User: The target is the large ribosomal RNA subunit accumulation protein YceD from Moraxella lincolnii; the sequence may be one domain of it.
Target: MINQASEKTLPKRLDLNKWQDTGFFWQGNLPLSSFSRLANLCDDGDATDVVCQLSCTLKKSGQILWLSFSANANLPMQCQRCLEPVDVILDKSHRLALLTDNTQLSAVPEQDHVLLADLPDYDEKEQMLPLAMLLEDELLLDLPLSPKHEDCKVRLQQVGELPKVKMDNPFAVLATLKN
Starting binder: MFPAAFPFLLPIAKAILDAAARYLRRMRRRGNGKPSRRVKRYEEKAREFLEKMKELMREERAERRR

The two are predicted to dock like this:
Amino acid sequence: MINQASEKTLPKRLDLNKWQDTGFFWQGNLPLSSFSRLANLCDDGDATDVVCQLSCTLKKSGQILWLSFSANANLPMQCQRCLEPVDVILDKSHRLALLTDNTQLSAVPEQDHVLLADLPDYDEKEQMLPLAMLLEDELLLDLPLSPKHEDCKVRLQQVGELPKVKMDNPFAVLATLKN
Amino acid sequence: MFPAAFPFLLPIAKAILDAAARYLRRMRRRGNGKPSRRVKRYEEKAREFLEKMKELMREERAERRR
Repeated sequence: MINQASEKTLPKRLDLNKWQDTGFFWQGNLPLSSFSRLANLCDDGDATDVVCQLSCTLKKSGQILWLSFSANANLPMQCQRCLEPVDVILDKSHRLALLTDNTQLSAVPEQDHVLLADLPDYDEKEQMLPLAMLLEDELLLDLPLSPKHEDCKVRLQQVGELPKVKMDNPFAVLATLKN
Repeated sequence: MFPAAFPFLLPIAKAILDAAARYLRRMRRRGNGKPSRRVKRYEEKAREFLEKMKELMREERAERRR
């Protein structure tokens, strides 16, 4: 059995004109630095050695183009209780329908999907899928908002006032970040 | 300033919300359409953030009364 993906880098963009009908498969190890937004959330001293094991498949099933992936990584982060290092385990598998237009929405009512036109950084003219950015988005969605040791008992210390954000409305939180 | 745990909560929350904003901006440019399930996933994550903030505020008030 041969790990064919260990010698290749993940393409950052994927030409859908080339691959949507034939299928695309990639498997391998990536340094965490390949995902800059994710790496920026990790402890700088330990992040340089972190490897993300990843596989992804682009394949049409029926009329729907599916992106499937799995990822495993141990992310060196800081415990929110004691401020000492803690490993955050990512062990994710996910399947995302990539839709070309609104008429396909009824075909995937219970499944995760995105219209390609709504996908950030999608090059609609050249039909270039921003594969690496899309995968990183999925990994970010799985991060715990408050990393901590499972049995940590250190008490939090007060450091200031909370941000002035409406607590009941998640869209209000998004609006404050647009500035 | 924030509670001691809040500094690390903010960077992760900001990364999530920045990603959500990119999707929402793209959807507004396209015009009216049914929101994708990805927007709902980001809404759910933002609600988790709000609940965590409420939890930290309750813990802070309890600490001050003791």
Structures and outcomes here are all computed: any change in binding is a prediction, not a measurement. The first step is E59R. How is its binding outcome predicted to come out?

Advisor: E59 sits late in the binder's helix 2, where it forms a salt bridge with the target's R81. Predicted outcome: unchanged binding, so the starting design remains the running best. R59 has no steady target contact. An arginine would not be drawn to R81, yet losing the salt bridge costs nothing visible, so that bridge probably contributes little.

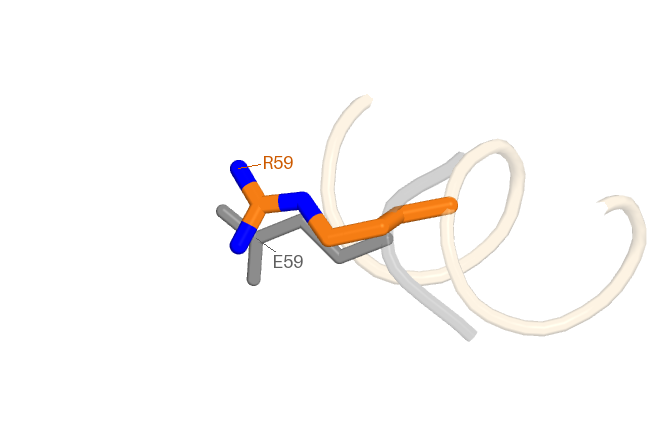
E59R, with the old side chain in gray and the new one in orange, the old binder laid onto the new pose; target residues are blue in these close-ups, but none is near enough to be drawn here. These views use one predicted model apiece and draw its polar contacts as dashes; some don't hold up in repeat predictions, and the text doesn't count them.

User: Next, F2I. Is that variant a stronger binder, by prediction?

Advisor: F2 lies in the loop before helix 1 and packs against the target's L162. No, I2 is predicted to bind about as well, and the swap isn't carried forward. I2 still touches L162 and adds V159 and G160. One greasy side chain has replaced another, which may be why little changes.

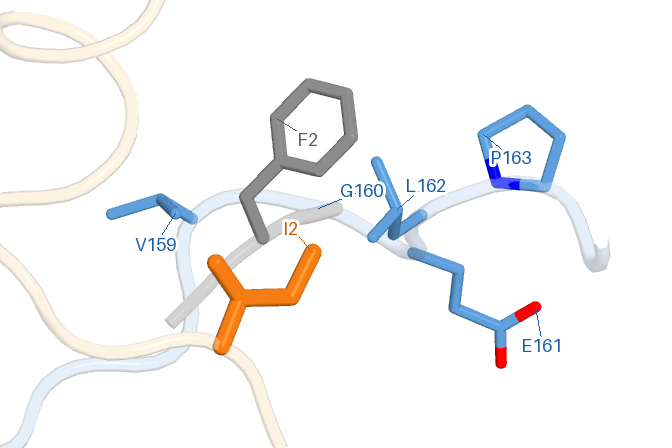
F2I beside the target's V159, G160, E161, L162 and P163.

User: And F2N, at the same position? Is it worth synthesizing if the goal is tighter binding?

Advisor: The comparison is again with F2 and its packing on L162. Probably not; predicted binding looks unchanged, and F2 stays. N2 merely grazes the target's G160. Since a polar residue does as well as a greasy one here, the side chain at position 2 seems to matter little in this design.

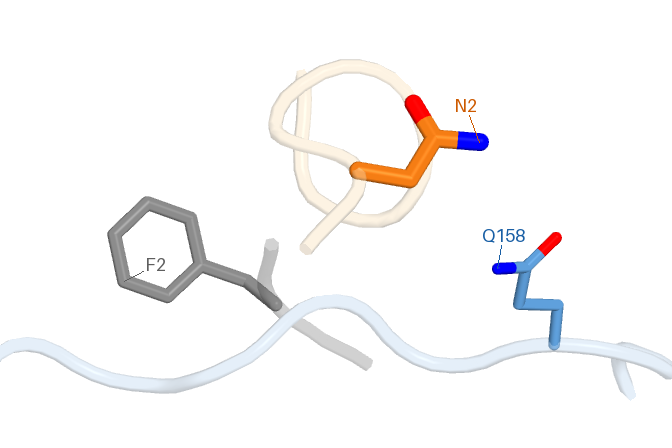
F2N near the target's Q158, with the old binder laid onto the new pose.

User: The next step is L50I. Is it a predicted improvement over the running best?

Advisor: L50 is in the middle of helix 2, packed against the target's M167, P170 and V173. No, it's predicted to be on par, and L50 is kept. I50 holds on to V173 alone. The two side chains are alike in size and greasiness, which may be why the narrower contact does no visible harm.

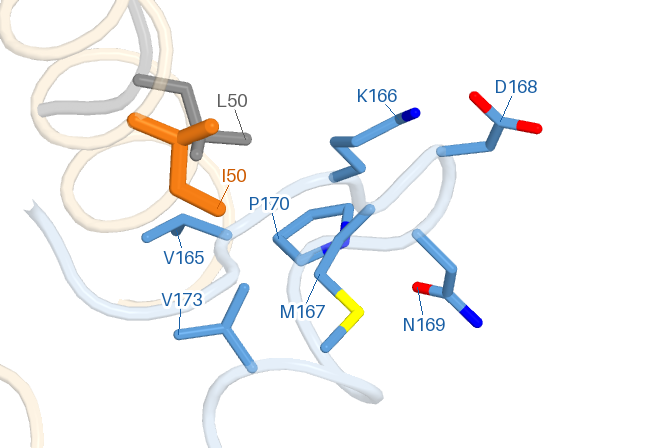
L50I among the target's V165, K166, M167, D168, N169, P170 and V173.

User: In which direction is M1N predicted to push binding?

Advisor: M1 is the first residue of the loop, and in this design it has no steady contact with the target. Nowhere: predicted binding stays put, and so does the running best. N1 makes no steady contact either, so there is little for the swap to change.

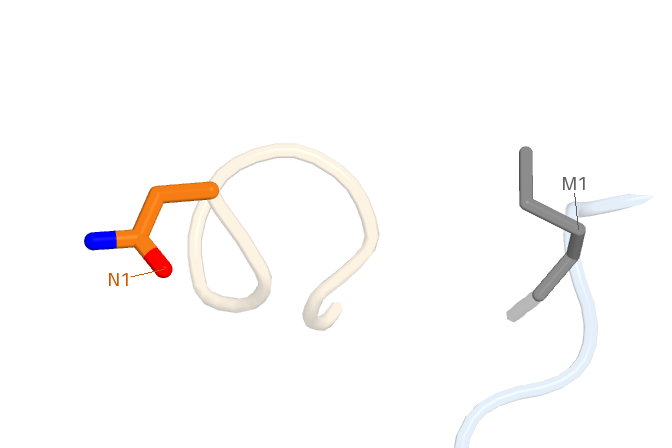
M1N, with the old binder laid onto the new pose and no target residue near enough to be drawn.

User: Now F8M. Is it predicted to weaken or strengthen binding?

Advisor: F8 is near the start of helix 1 and packs on the target's Q78 and Q80. The swap is predicted to strengthen binding, and F8M is carried forward. M8 packs on L41, Q80 and P147, and its backbone hydrogen-bonds to Q80. Nearby, the binder's P7 now reaches Q80 and L83. A slimmer, more flexible side chain may settle better here than a phenyl ring.

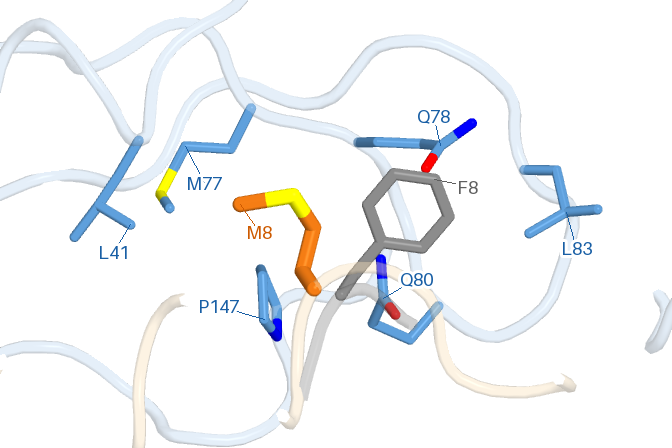
F8M beside the target's L41, M77, Q78, Q80, L83 and P147.

User: With F8M in place, the next step is P11R. What is the predicted outcome?

Advisor: P11, also in helix 1, only brushes the target's L41. Improved binding is predicted, so P11R joins F8M in the running best. The side chain of R11 hydrogen-bonds to the backbone of N40, a polar link proline's side chain could not make. The pose also shifts: F2 gains a backbone hydrogen bond with V159, while P7 loses Q80 and L83. How much of the gain comes from R11's own contact is therefore unclear.

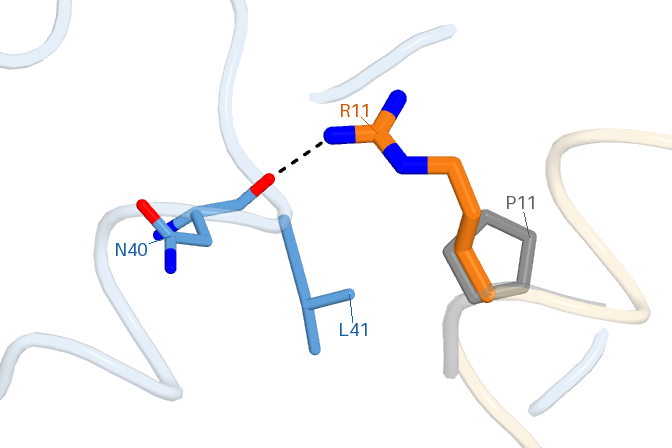
P11R beside the target's N40 and L41.

User: Then R38V. Is that a stronger binder, by prediction?

Advisor: R38 is near the start of helix 2 and forms a salt bridge with the target's E138. No, it's predicted to be a weaker binder, and R38 is retained. V38 packs on L96 and V114, and its backbone pairs with H113, but valine has no polar group to offer E138. That loss probably counts, though the pose shifts too.

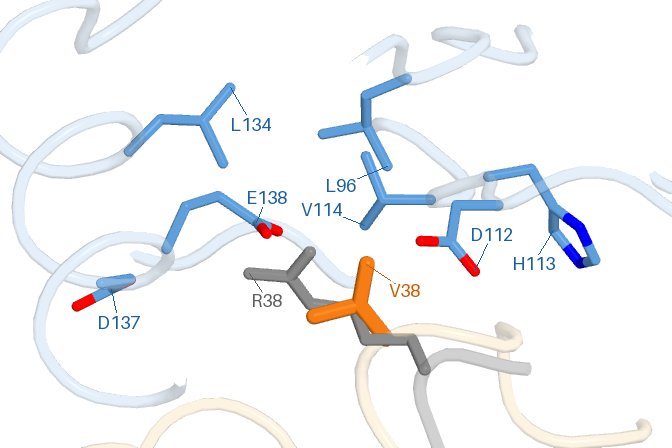
R38V among the target's L96, D112, H113, V114, L134, D137 and E138.

User: What about R38Y at that position? Would it be worth synthesizing for tighter binding?

Advisor: The residue being replaced is again R38, with its salt bridge to E138. Yes, likely worth it: binding is predicted to improve, and R38Y joins F8M and P11R in the running best. Y38 packs on V114, L134, E138 and L141 and also hydrogen-bonds to E138. Tyrosine probably succeeds where valine doesn't because it offers both a greasy ring and a polar group, although the pose shifts here as well.

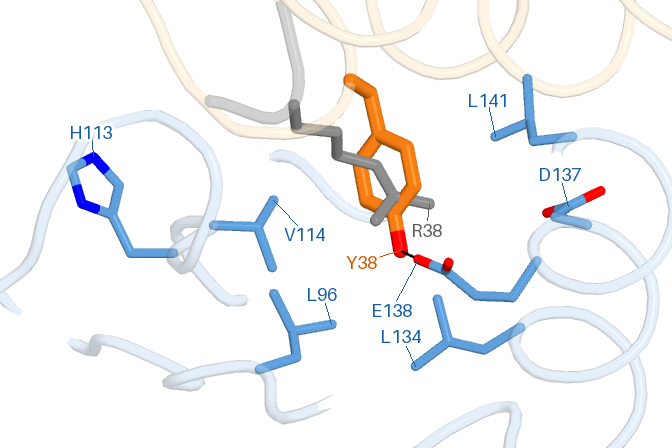
R38Y among the target's L96, H113, V114, L134, D137, E138 and L141.

User: Next, M27Q. Is it a predicted improvement over the running best?

Advisor: M27 is toward the end of helix 1, packed against the target's D118. No, it's predicted to be a step backward, and M27 stays. Q27 hardly meets D118, and the binder's N32 loses its hydrogen bond to that same residue. The weaker hold around D118 may explain the drop.

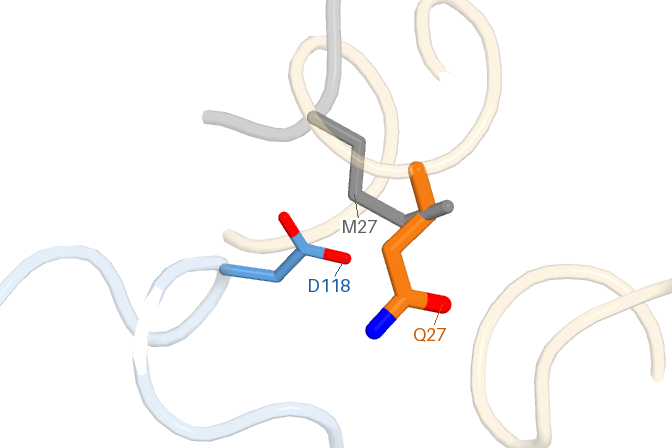
M27Q beside the target's D118.

User: In which direction is A19V predicted to push binding?

Advisor: A19, midway along helix 1, packs on the target's D137 and L140. Downward, by prediction, so alanine is kept. V19 keeps both contacts and adds L141, so the local contacts don't explain the result. Elsewhere, F2 and A4 lose backbone hydrogen bonds with Q157 and R155. Perhaps the extra bulk is poorly tolerated in this spot.

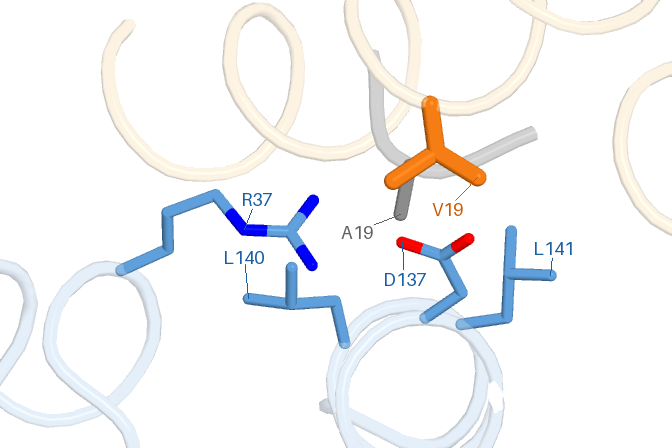
A19V beside the target's R37, D137, L140 and L141.

User: And R64E? Is it predicted to weaken or strengthen binding?

Advisor: R64 is near the far end of helix 2 and has no steady target contact. Neither: predicted binding holds steady, and the running best is unchanged. E64 doesn't touch the target either, so even a reversed charge seems to have little to act on.

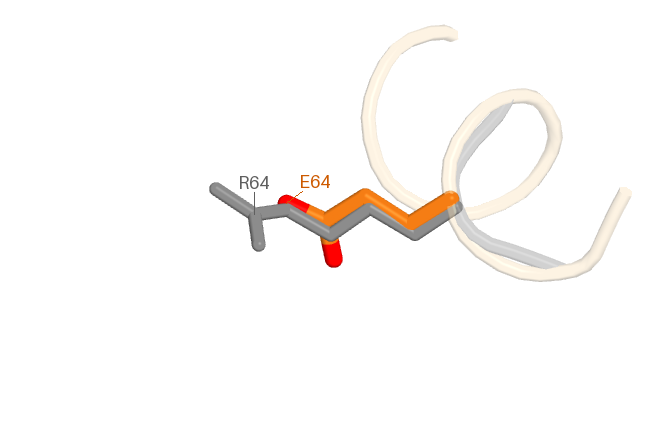
R64E, with the old binder laid onto the new pose and no target residue near enough to be drawn.

User: The next step is E48I. What is the predicted outcome?

Advisor: E48 is in helix 2 and packs on the target's L145. Impaired binding is predicted, and E48 is kept. I48 still packs on L145, so nothing at the site itself accounts for the loss. The pose shifts, however, and at the other end of the binder M1 loses L156 and Q157 while F2 loses its backbone bond with Q157.

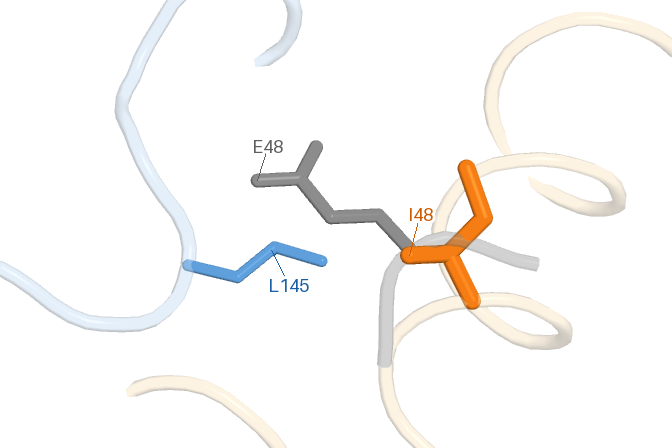
E48I beside the target's L145.

User: Now M53A. Is it a stronger binder, by prediction?

Advisor: M53, further along helix 2, packs on the target's L162 and P163. No, it's predicted to be a much weaker binder, and M53 stays. A53 has no steady target contact. Alanine is probably too short to fill the space methionine occupies against those greasy residues.

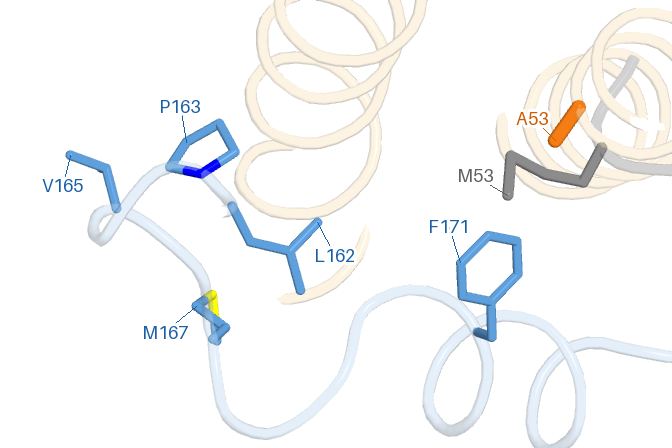
M53A among the target's L162, P163, V165, M167 and F171.

User: Then R30K, which keeps the positive charge. Is it worth synthesizing for tighter predicted binding?

Advisor: R30 is at the end of helix 1, where it packs on the target's A117 and forms a salt bridge with D118. No, it probably binds worse, according to the prediction, and arginine is retained. K30 makes no steady contact, and N32 again loses its hydrogen bond to D118. Positive charge alone appears not to be enough; arginine's larger head group may hold on better.

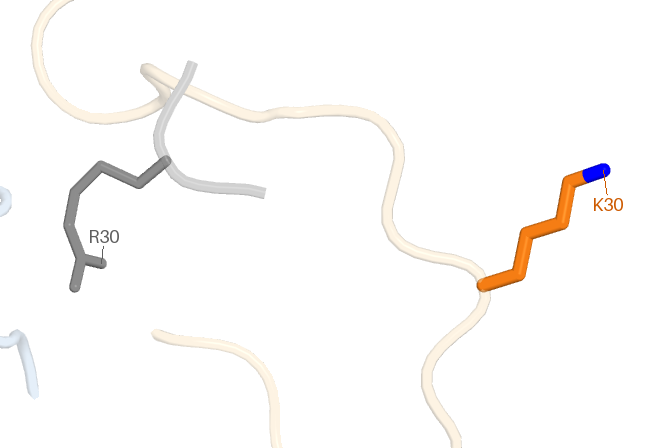
R30K, with the old binder laid onto the new pose and no target residue near enough to be drawn.

User: P35A is next. Is it a predicted improvement over the running best?

Advisor: P35 is in the loop joining the two helices and packs on the target's E110. No, it's predicted to be on par, and P35 stays. A35 keeps the contact with E110, which fits the flat result.

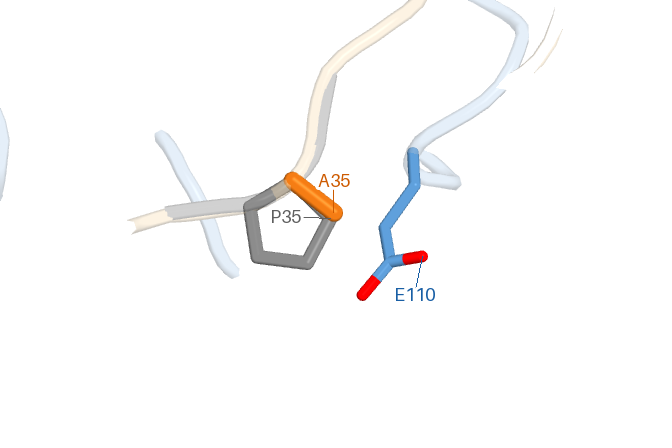
P35A beside the target's E110.

User: In which direction is R41E predicted to push binding?

Advisor: R41, in helix 2, forms salt bridges with the target's E138 and D142, packs on L141 and hydrogen-bonds through its side chain to L141's backbone. Downward, by prediction, and R41 is kept. E41 retains only the packing on L141. A negative side chain now faces two acids, so repulsion likely replaces attraction.

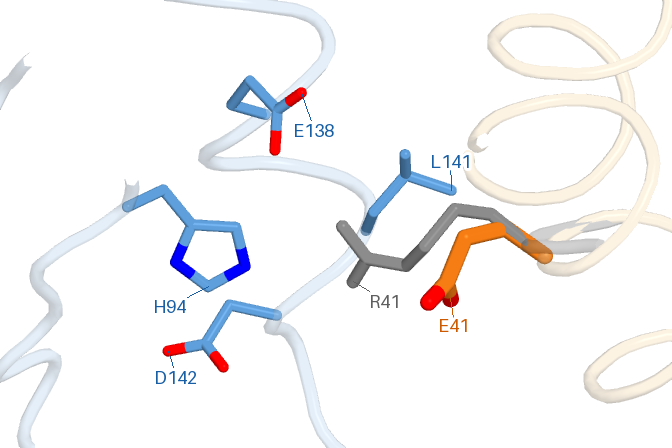
R41E among the target's H94, E138, L141 and D142.

User: And L24K? Is it predicted to weaken or strengthen binding?

Advisor: L24, in helix 1, packs on the target's F171. It is predicted to weaken binding, and by a wide margin, so L24 stays. K24 has no steady target contact, and the pose shifts, costing M1 and F2 their contacts with Q157. A charged side chain is probably a poor partner for a greasy ring like F171.

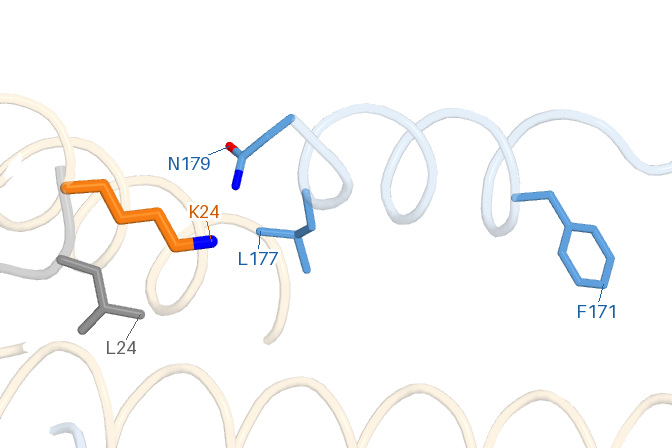
L24K beside the target's F171, L177 and N179.

User: Which design comes out on top overall, and what does it look like?

Advisor: The overall best is the start plus F8M/P11R/R38Y, predicted to bind far better than the starting design.
Final binder: MFPAAFPMLLRIAKAILDAAARYLRRMRRRGNGKPSRYVKRYEEKAREFLEKMKELMREERAERRR

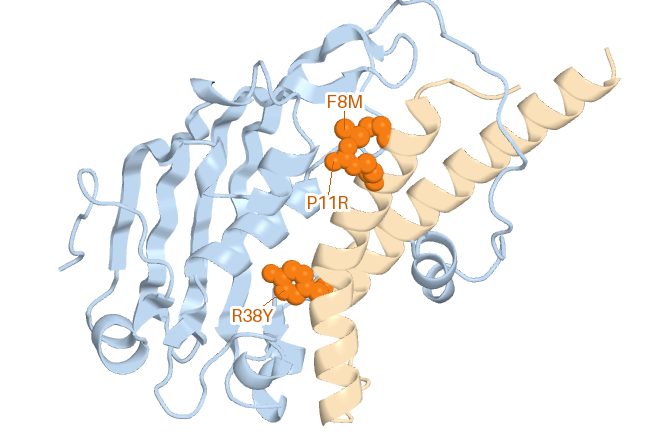
The whole final complex, with the target in pale blue, the binder in pale orange and the side chains that differ from the start as orange spheres.

User: So what does this target want from a binder?

Advisor: The predictions favor matching two kinds of surface. Where the target is acidic, around D118, E138 and D142, they favor arginine at 30 and 41; lysine at 30 and glutamate at 41 both look worse. Position 38 also faces E138, and there tyrosine, which packs and hydrogen-bonds, ranks above arginine, with valine below both.

Where the target is greasy, they favor side chains that fill space without charge: leucine at 24 against F171, and methionine at 53 against L162 and P163. Those two positions show the largest predicted losses when changed, so avoid a lysine at 24 or a cut-down side chain at 53. Methionine also looks better than glutamine at 27, beside D118, and better than phenylalanine at 8, near L41 and Q80.

Position 19 seems to want something small, since valine is predicted to hurt. At 11, arginine's link to N40 looks useful, though the pose moved with it. Glutamate at 48 is best left alone, at least in place of isoleucine, for reasons the contacts don't reveal.

Positions 1, 2, 35, 50, 59 and 64 tolerated the swaps tried. For 1, 2, 50 and 59, that was seen only in the starting design, before M1 and F2 gained their contacts with Q157, so the freedom there may not carry over to the final one.